The surface we are looking at belongs to Stage 0 sporulation protein A homolog. One of its helices displays a phenylalanine and several methionines, and neighboring loops extend this greasy patch, with lysines around the rim. A 74-residue minibinder covers it using its first and third helices.

Here is the target: MSIRILIVDDATFMRMMIKNIVTKLGYEVVGEAENGKQAAELYSELKPDLVTMDITMPEMDGIEGVKAIKRIDPNAKIVMCSAMGQQSMVMEAIQSGAMDFIVKPFKQDRIAQAIERVMNR

And here is the starting binder: SSKAEEEIVAILIDFLQDKVENKTEDVDEAEKLLKKLYRDHSEISDKLFEEALAYVKYVDPIMKKAQEEAALNQ

In silico complex, binder last:
């Protein structure tokens, strides 16, 4: 069975980018969210195996999204997506329960490695 | 986003991923490709064009720096 992924990013282009990469890796995208609030709502509905979560989003950012999802499912598997220069926000997301991170610009082997590490924990 | 829009934009995405993975060419060609796709295909929304352009402009200085560092190491 394919790993079921929820993609969270406020930019449609970025969700298309991640979807293109993870689909080529053989994973299934089961949903897309534009902020941390939508992410938590869809998490409950979809029960994905993994969430990719962008850090900077309007309304509810990725750090708050991690906290909200971990309140729903303490075992939720979340990989943060960050831009260069967001190291302090990445650390805060990890302290809040995210398990790993990937840095833009995305590289397919790095995304594959991050997903594999998270799914084997 | 429509399925037609996704298929057209996948051309740009594949081009960008090839450049990022291989560090082989300047990302300026990605901006030209994006503008061509946007001009030629009404399926691409203004919002998606601006988001894609923002990403291309974010990647460009990163790739240029990587190319300069590779040249200095020769």
């Amino acid at each position: 069975m394919s790993i079921r992924i929820l993609i969270v990013d406020d930019a449609t282009f970025m969700r298309m980018m991640i979807k293109n990469i993870v689909t080529k890796l053989g994973y299934e995208v089961v949903g897309e969210a534009e902020n941390g609030k939508q992410a938590a709502e869809l998490y409950s509905e979809l029960k994905p195996d993994l969430v990719t979560m962008d850090i900077t989003m309007p309304e509810m950012d990725g750090i708050e999204g991690v906290k909200a999802i971990k309140r729903i499912d303490p075992n939720a598997k979340i990989v943060m997506c960050s831009a260069m220069g967001q190291q302090s926000m990445v650390m805060e997301a990890i302290q809040s329960g995210a398990m790993d991170f990937i840095v833009k610009p995305f590289k397919q082997d790095r995304i594959a490695q991050a997903i594999e590490r998270v799914m084997n924990r | 986003s429509s399925k037609a829009e996704e298929e057209i934009v996948a051309i740009l995405i594949d081009f960008l991923q090839d450049k990022v993975e291989n560090k082989t060419e300047d990302v300026d060609e990605a901006e030209k490709l994006l503008k061509k796709l946007y001009r030629d295909h009404s399926e691409i929304s203004d919002k998606l064009f601006e988001e894609a352009l923002a990403y291309v402009k974010y990647v460009d200085p990163i790739m240029k720096k990587a190319q300069e560092e590779a040249a200095l190491n020769q």

All the structures and binding effects we discuss are computed, and none is an experimental measurement. Substitutions are always in the binder, and each mutant is compared with the baseline, the best design up to that point.

## Mutant 1: positions 13 and 14

We begin with I to M at position 13 and D to I at position 14. In the first helix, I13 nestles among target F13, M16, M17 and N20, while D14 forms a salt bridge with target K24. Predicted affinity falls sharply. The mutant cannot be placed reliably on the target, so disturbed packing, the missing charge or both could be responsible.

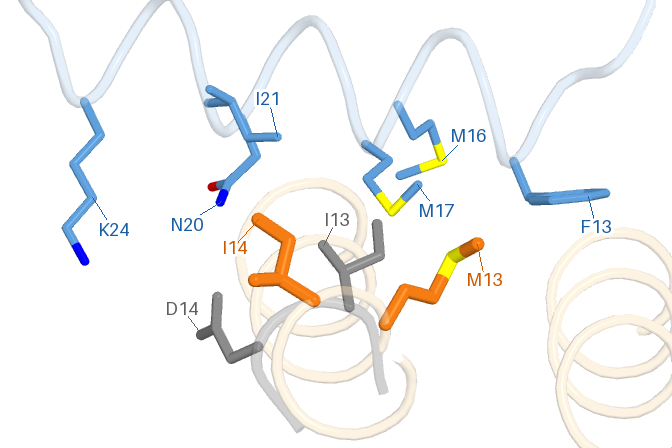
I to M at position 13 and D to I at position 14, with old side chains gray, new ones orange and target residues, including F13, M17 and K24, blue. Dashes in these pictures mark polar contacts in a single prediction; the description keeps to bonds found in a majority of the models.

## Mutant 2: positions 62 and 64

Next come I to V at position 62 and K to R at position 64, in the third helix. I62 rests against target M84 and P105; K64 has no lasting partner. Predicted binding is essentially unchanged, and the baseline stays. Valine keeps both contacts, arginine finds none, and binder Y58 adds one with target P105. These conservative changes seem easily tolerated.

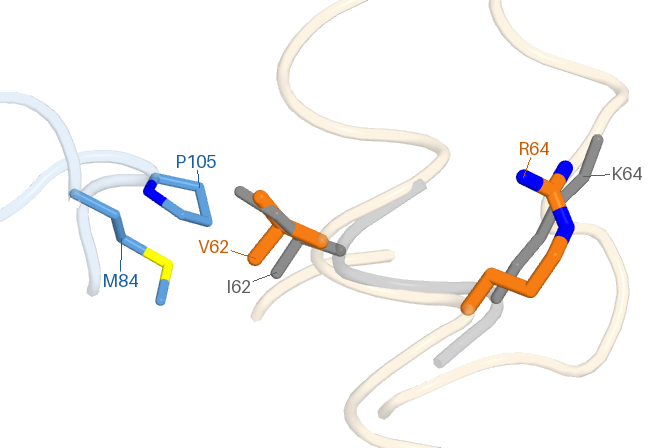
I to V at position 62 and K to R at position 64, with target M84 and P105.

## Mutant 3: positions 14 and 51

Now take D to Y at position 14 and E to I at position 51. D14 pairs with target K24. E51, in the third helix, touches target A11 and T12 and hydrogen-bonds to the backbone of target T12 and F13. The pair is computed to be strongly unfavorable, with no trustworthy bound arrangement. Each substitution removes an engaged carboxylate, and either loss might explain this.

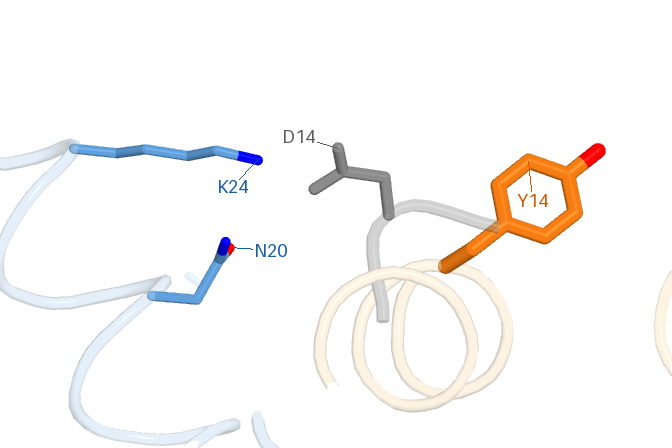
D to Y at position 14, overlaid on the earlier design's pose, with target N20 and K24.

## Mutant 4: positions 10 and 12

In the first helix we have A to I at position 10 and L to Q at position 12. A10 makes no consistent target contact, while L12 leans on target F13. This mutant scores far below the baseline, and its placement is uncertain. Polar glutamine may suit the aromatic ring poorly, though added bulk at position 10 could also matter.

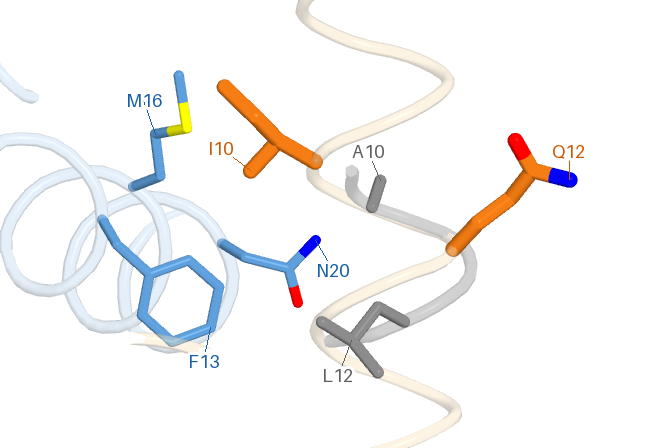
A to I at position 10 and L to Q at position 12, overlaid on the earlier pose, with target F13, M16 and N20.

## Mutant 5: positions 21 and 48

Consider E to A at position 21 with L to P at position 48. E21 touches target K107, hydrogen-bonds to the backbone of target Q108 and lies near the like-charged target D109. L48 covers target T12, F13 and M16. The combination is predicted to diminish binding greatly, and no dependable complex emerges. Proline lacks the backbone hydrogen a helix needs, making it a suspect, but this pair cannot separate the effects.

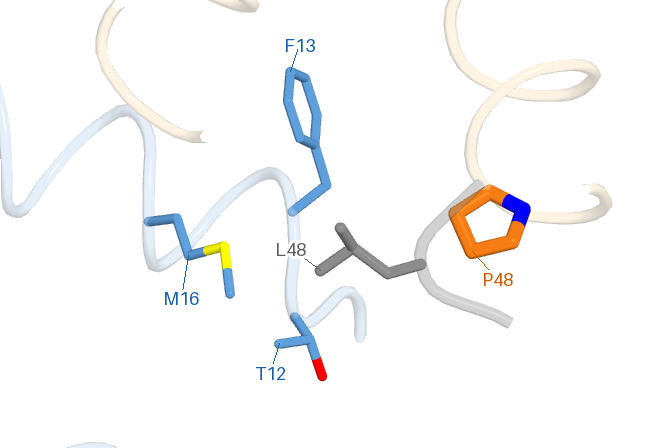
L to P at position 48, overlaid on the earlier pose, with target T12, F13 and M16.

## Mutant 6: position 48

What about L to V at position 48, replacing that same leucine over target T12, F13 and M16? Predicted affinity rises, and this becomes the baseline. Valine retains target T12 and M16. Elsewhere, binder K47 gains a hydrogen bond to target T12, and binder E6 forms a salt bridge with target K19, although it also nears the like-charged target E32. Perhaps the smaller side chain lets the helices settle more comfortably.

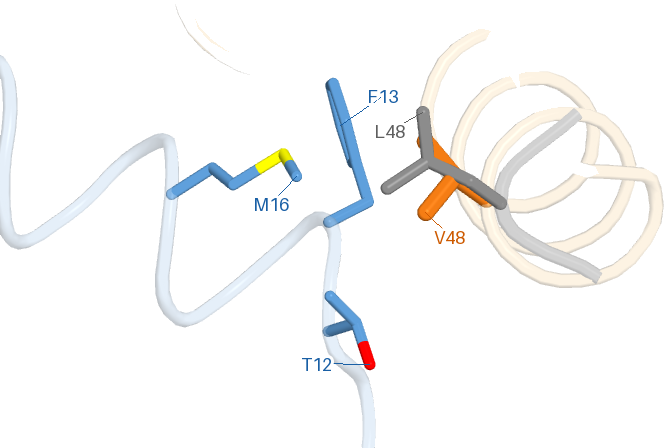
L to V at position 48, with target T12, F13 and M16.

## Mutant 7: position 12

The same exchange now appears in the first helix: L to V at position 12, where leucine meets target F13. It is computed to be highly unfavorable. Valine touches target F13 and M17, and binder I8 and V9 add contacts, but binder E6 loses target M16 and its salt bridge to target K19. The helix may shift to accommodate the shorter side chain, at a cost the new contacts do not repay.

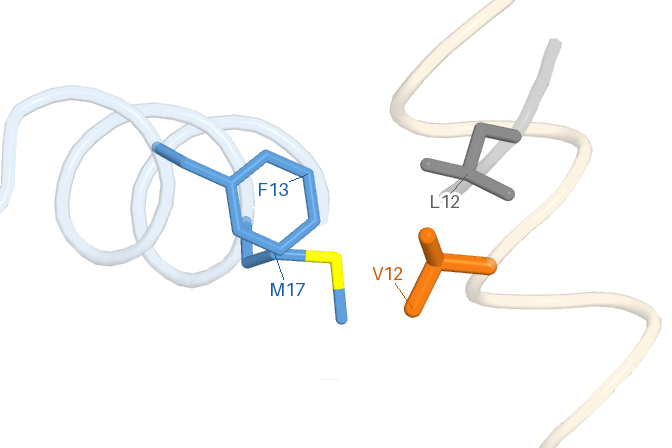
L to V at position 12, with target F13 and M17.

## Mutant 8: positions 23 and 59

Here we pair K to L at position 23 with V to L at position 59. K23 is a loop residue with no persistent target contact in this baseline; V59, in the third helix, sits against target P105. The mutant scores above the baseline, and both substitutions carry forward. L23 stays free of the target, while L59 still meets target P105. Leucine might fit that ring better, but neither change is tested alone.

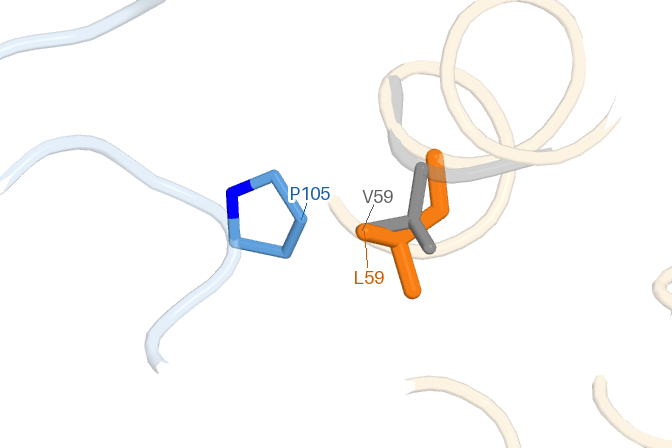
V to L at position 59, with target P105.

## Mutant 9: position 9

We turn to V to F at position 9, where the first helix contacts target F13 and M16. Predicted affinity falls, so valine stays. Phenylalanine has the same partners, but binder K47 loses a hydrogen bond to the backbone of target D10. One reading is that the bulky ring nudges the binder out of position.

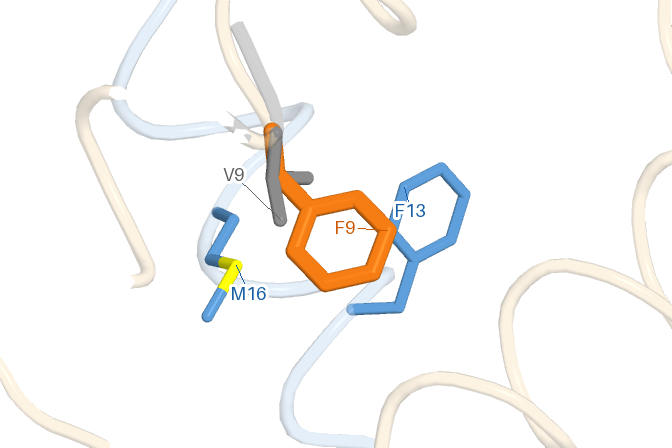
V to F at position 9, with target F13 and M16.

## Mutant 10: positions 42 and 62

This mutant combines S to P at position 42 with I to V at position 62. S42 lies in a loop without a regular target partner, and I62 touches target M84 and P105. It scores about level with the baseline, which we keep. Valine preserves both contacts and proline makes none; a loop probably accommodates proline more readily than a helix does.

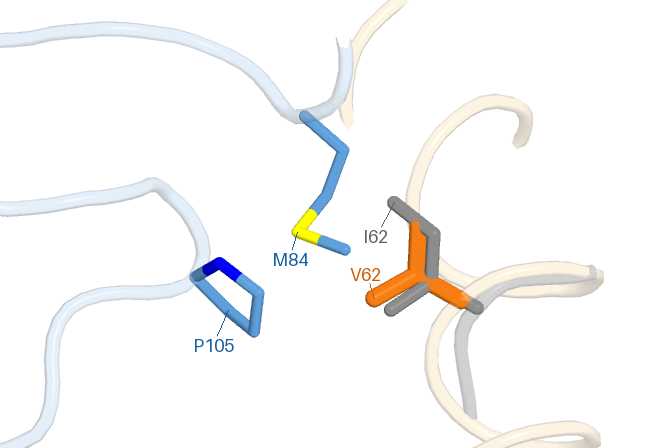
I to V at position 62, with target M84 and P105.

## Mutant 11: positions 25 and 57

Next are E to Y at position 25, in a loop, and K to Y at position 57, in the third helix. Neither original residue consistently reaches the target. Together the substitutions are predicted to boost binding, and both join the baseline. The tyrosines make no stable target contact either, so the contacts leave this gain unexplained.

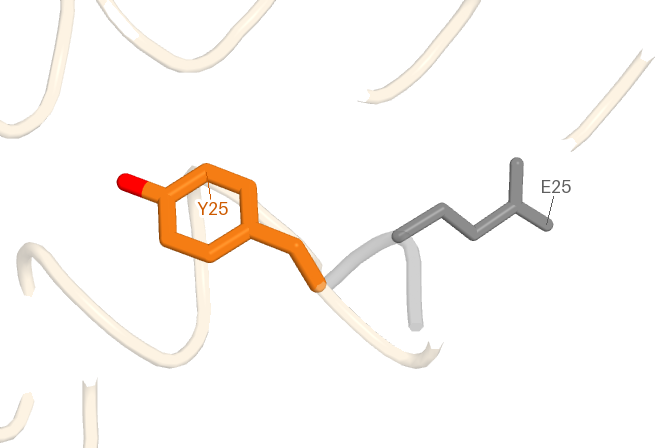
E to Y at position 25, with no target residue near enough to draw.

## Mutant 12: position 1

At the chain's tip we have S to H at position 1, where serine only grazes target T12 and M16. Predicted affinity holds steady, and the baseline is retained. Histidine lies more fully against both residues, but contact from a presumably mobile terminus may be worth little.

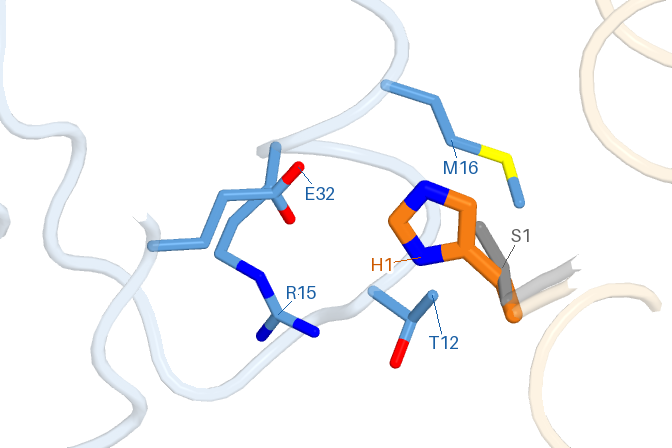
S to H at position 1, with target T12, R15, M16 and E32.

## Mutant 13: positions 5 and 16

Back in the first helix, take E to W at position 5 and L to S at position 16. E5 rests on target M16, and binder L16 brushes target F13 and M17. Predicted affinity falls steeply. Tryptophan keeps target M16, serine has no lasting contact, and binder V48 loses target F13 and M16, both of which it touches in the baseline. The leucine may support the binder's own fold, or tryptophan may crowd the interface.

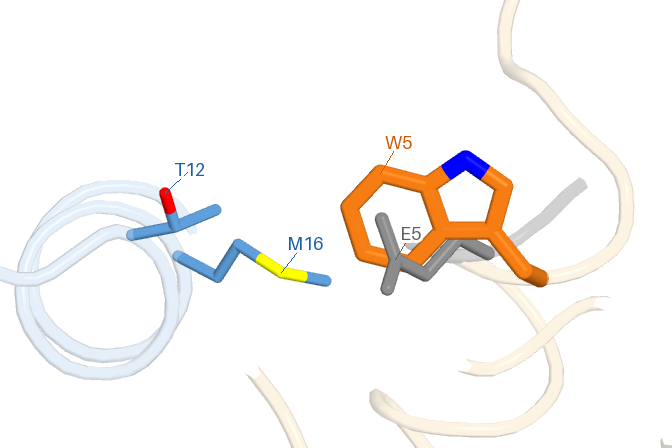
E to W at position 5, with target T12 and M16.

## Mutant 14: positions 55 and 58

In the third helix come Y to M at position 55 and Y to I at position 58. Y55 lies against target F13, M14 and M17. Y58 contacts target A83 and K104 and hydrogen-bonds to the backbone of target M84 and K104. The result scores far below the baseline. Methionine keeps only target F13 and isoleucine disengages; binder V20 loses target P105, though binder E51 picks up target T12. Lost aromatic packing, lost hydrogen bonds or both are the likely cost.

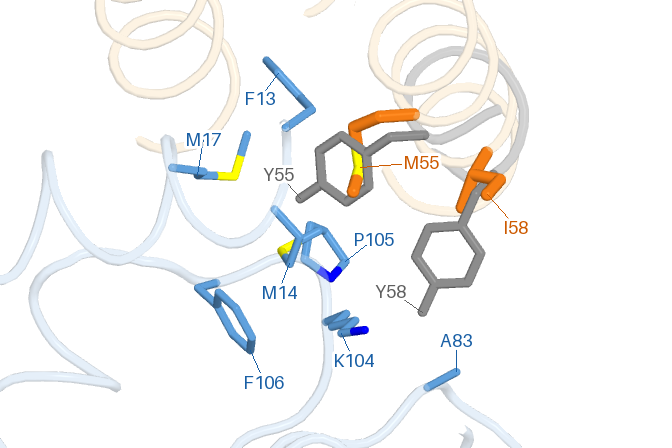
Y to M at position 55 and Y to I at position 58, with target residues including F13, M14, M17, A83 and K104.

## Mutant 15: positions 27 and 67

Now we have V to I at position 27, in the second helix, and Q to N at position 67, in the third. Neither residue has a steady partner on the target. The pair is computed to be neutral and is not kept. The replacements find no partners either, as we might expect of mild changes outside the interface.

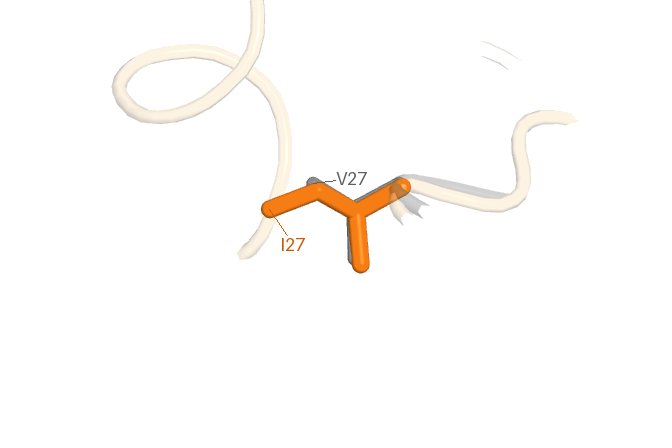
V to I at position 27, with no target residue close enough to show.

## Mutant 16: positions 21 and 62

Here E to A at position 21 accompanies I to V at position 62. E21 contacts target K107 and the backbone of target Q108, while I62 meets target M84 and P105. Predicted affinity hardly moves, and the baseline stands. Alanine gives up both contacts and valine keeps only target M84. Possibly in compensation, binder E51 gains target T12 and binder Y55 hydrogen-bonds to the backbone of target F106. This tolerance points to proline as the likelier problem in mutant 5.

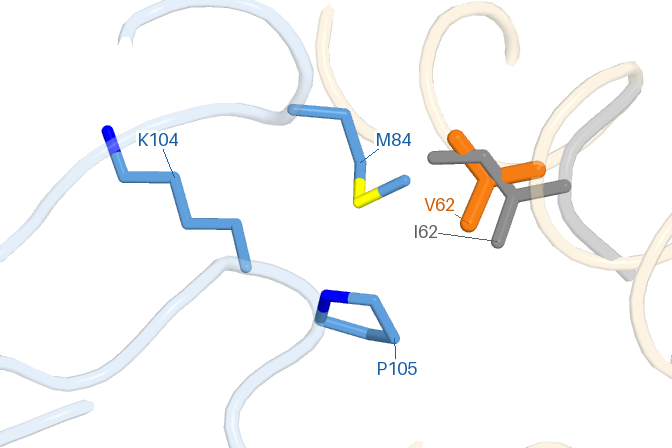
I to V at position 62, with target M84, K104 and P105.

## What this target wants

The best design of the series is mutant 11: SSKAEEEIVAILIDFLQDKVENLTYDVDEAEKLLKKLYRDHSEISDKVFEEALAYVYYLDPIMKKAQEEAALNQ

It carries K to L at position 23, E to Y at position 25, L to V at position 48, K to Y at position 57 and V to L at position 59. It scores far above the start, and its interface is predicted with confidence.

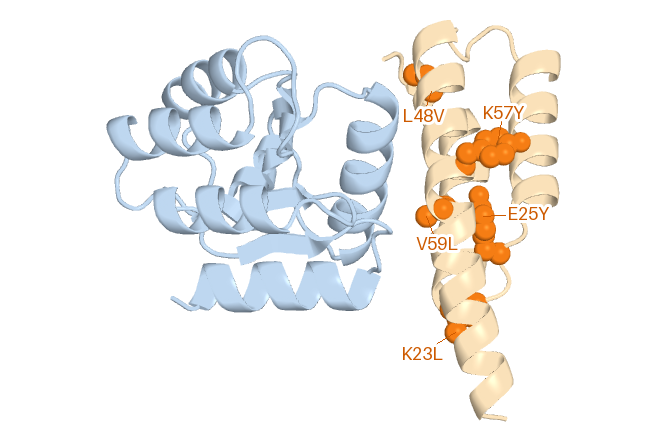
The whole final complex, with the target pale blue, the binder pale orange and side chains that differ from the start as orange spheres.

The predictions favor a closely fitted hydrophobic surface around target F13, M16 and M17. Single substitutions make the clearest case: on the binder, valine is preferred to phenylalanine at position 9, leucine to valine at 12, and valine to leucine at 48. Size has to suit each site.

Paired substitutions give less direct support for keeping binder I13, the tyrosines at 55 and 58, and the carboxylates at 14 and 51, which meet target K24 and the target backbone respectively. Leucine at binder position 59 appears to suit target P105, while position 62 accepts isoleucine or valine and position 21 tolerates alanine. The substitutions at 23, 25 and 57 belong to the favored design, though their individual roles are unknown.

The predictions caution against proline within an interface helix, extra bulk beside target M16, polar replacements for the leucines at binder positions 12 and 16, and assuming that an added contact means a better design.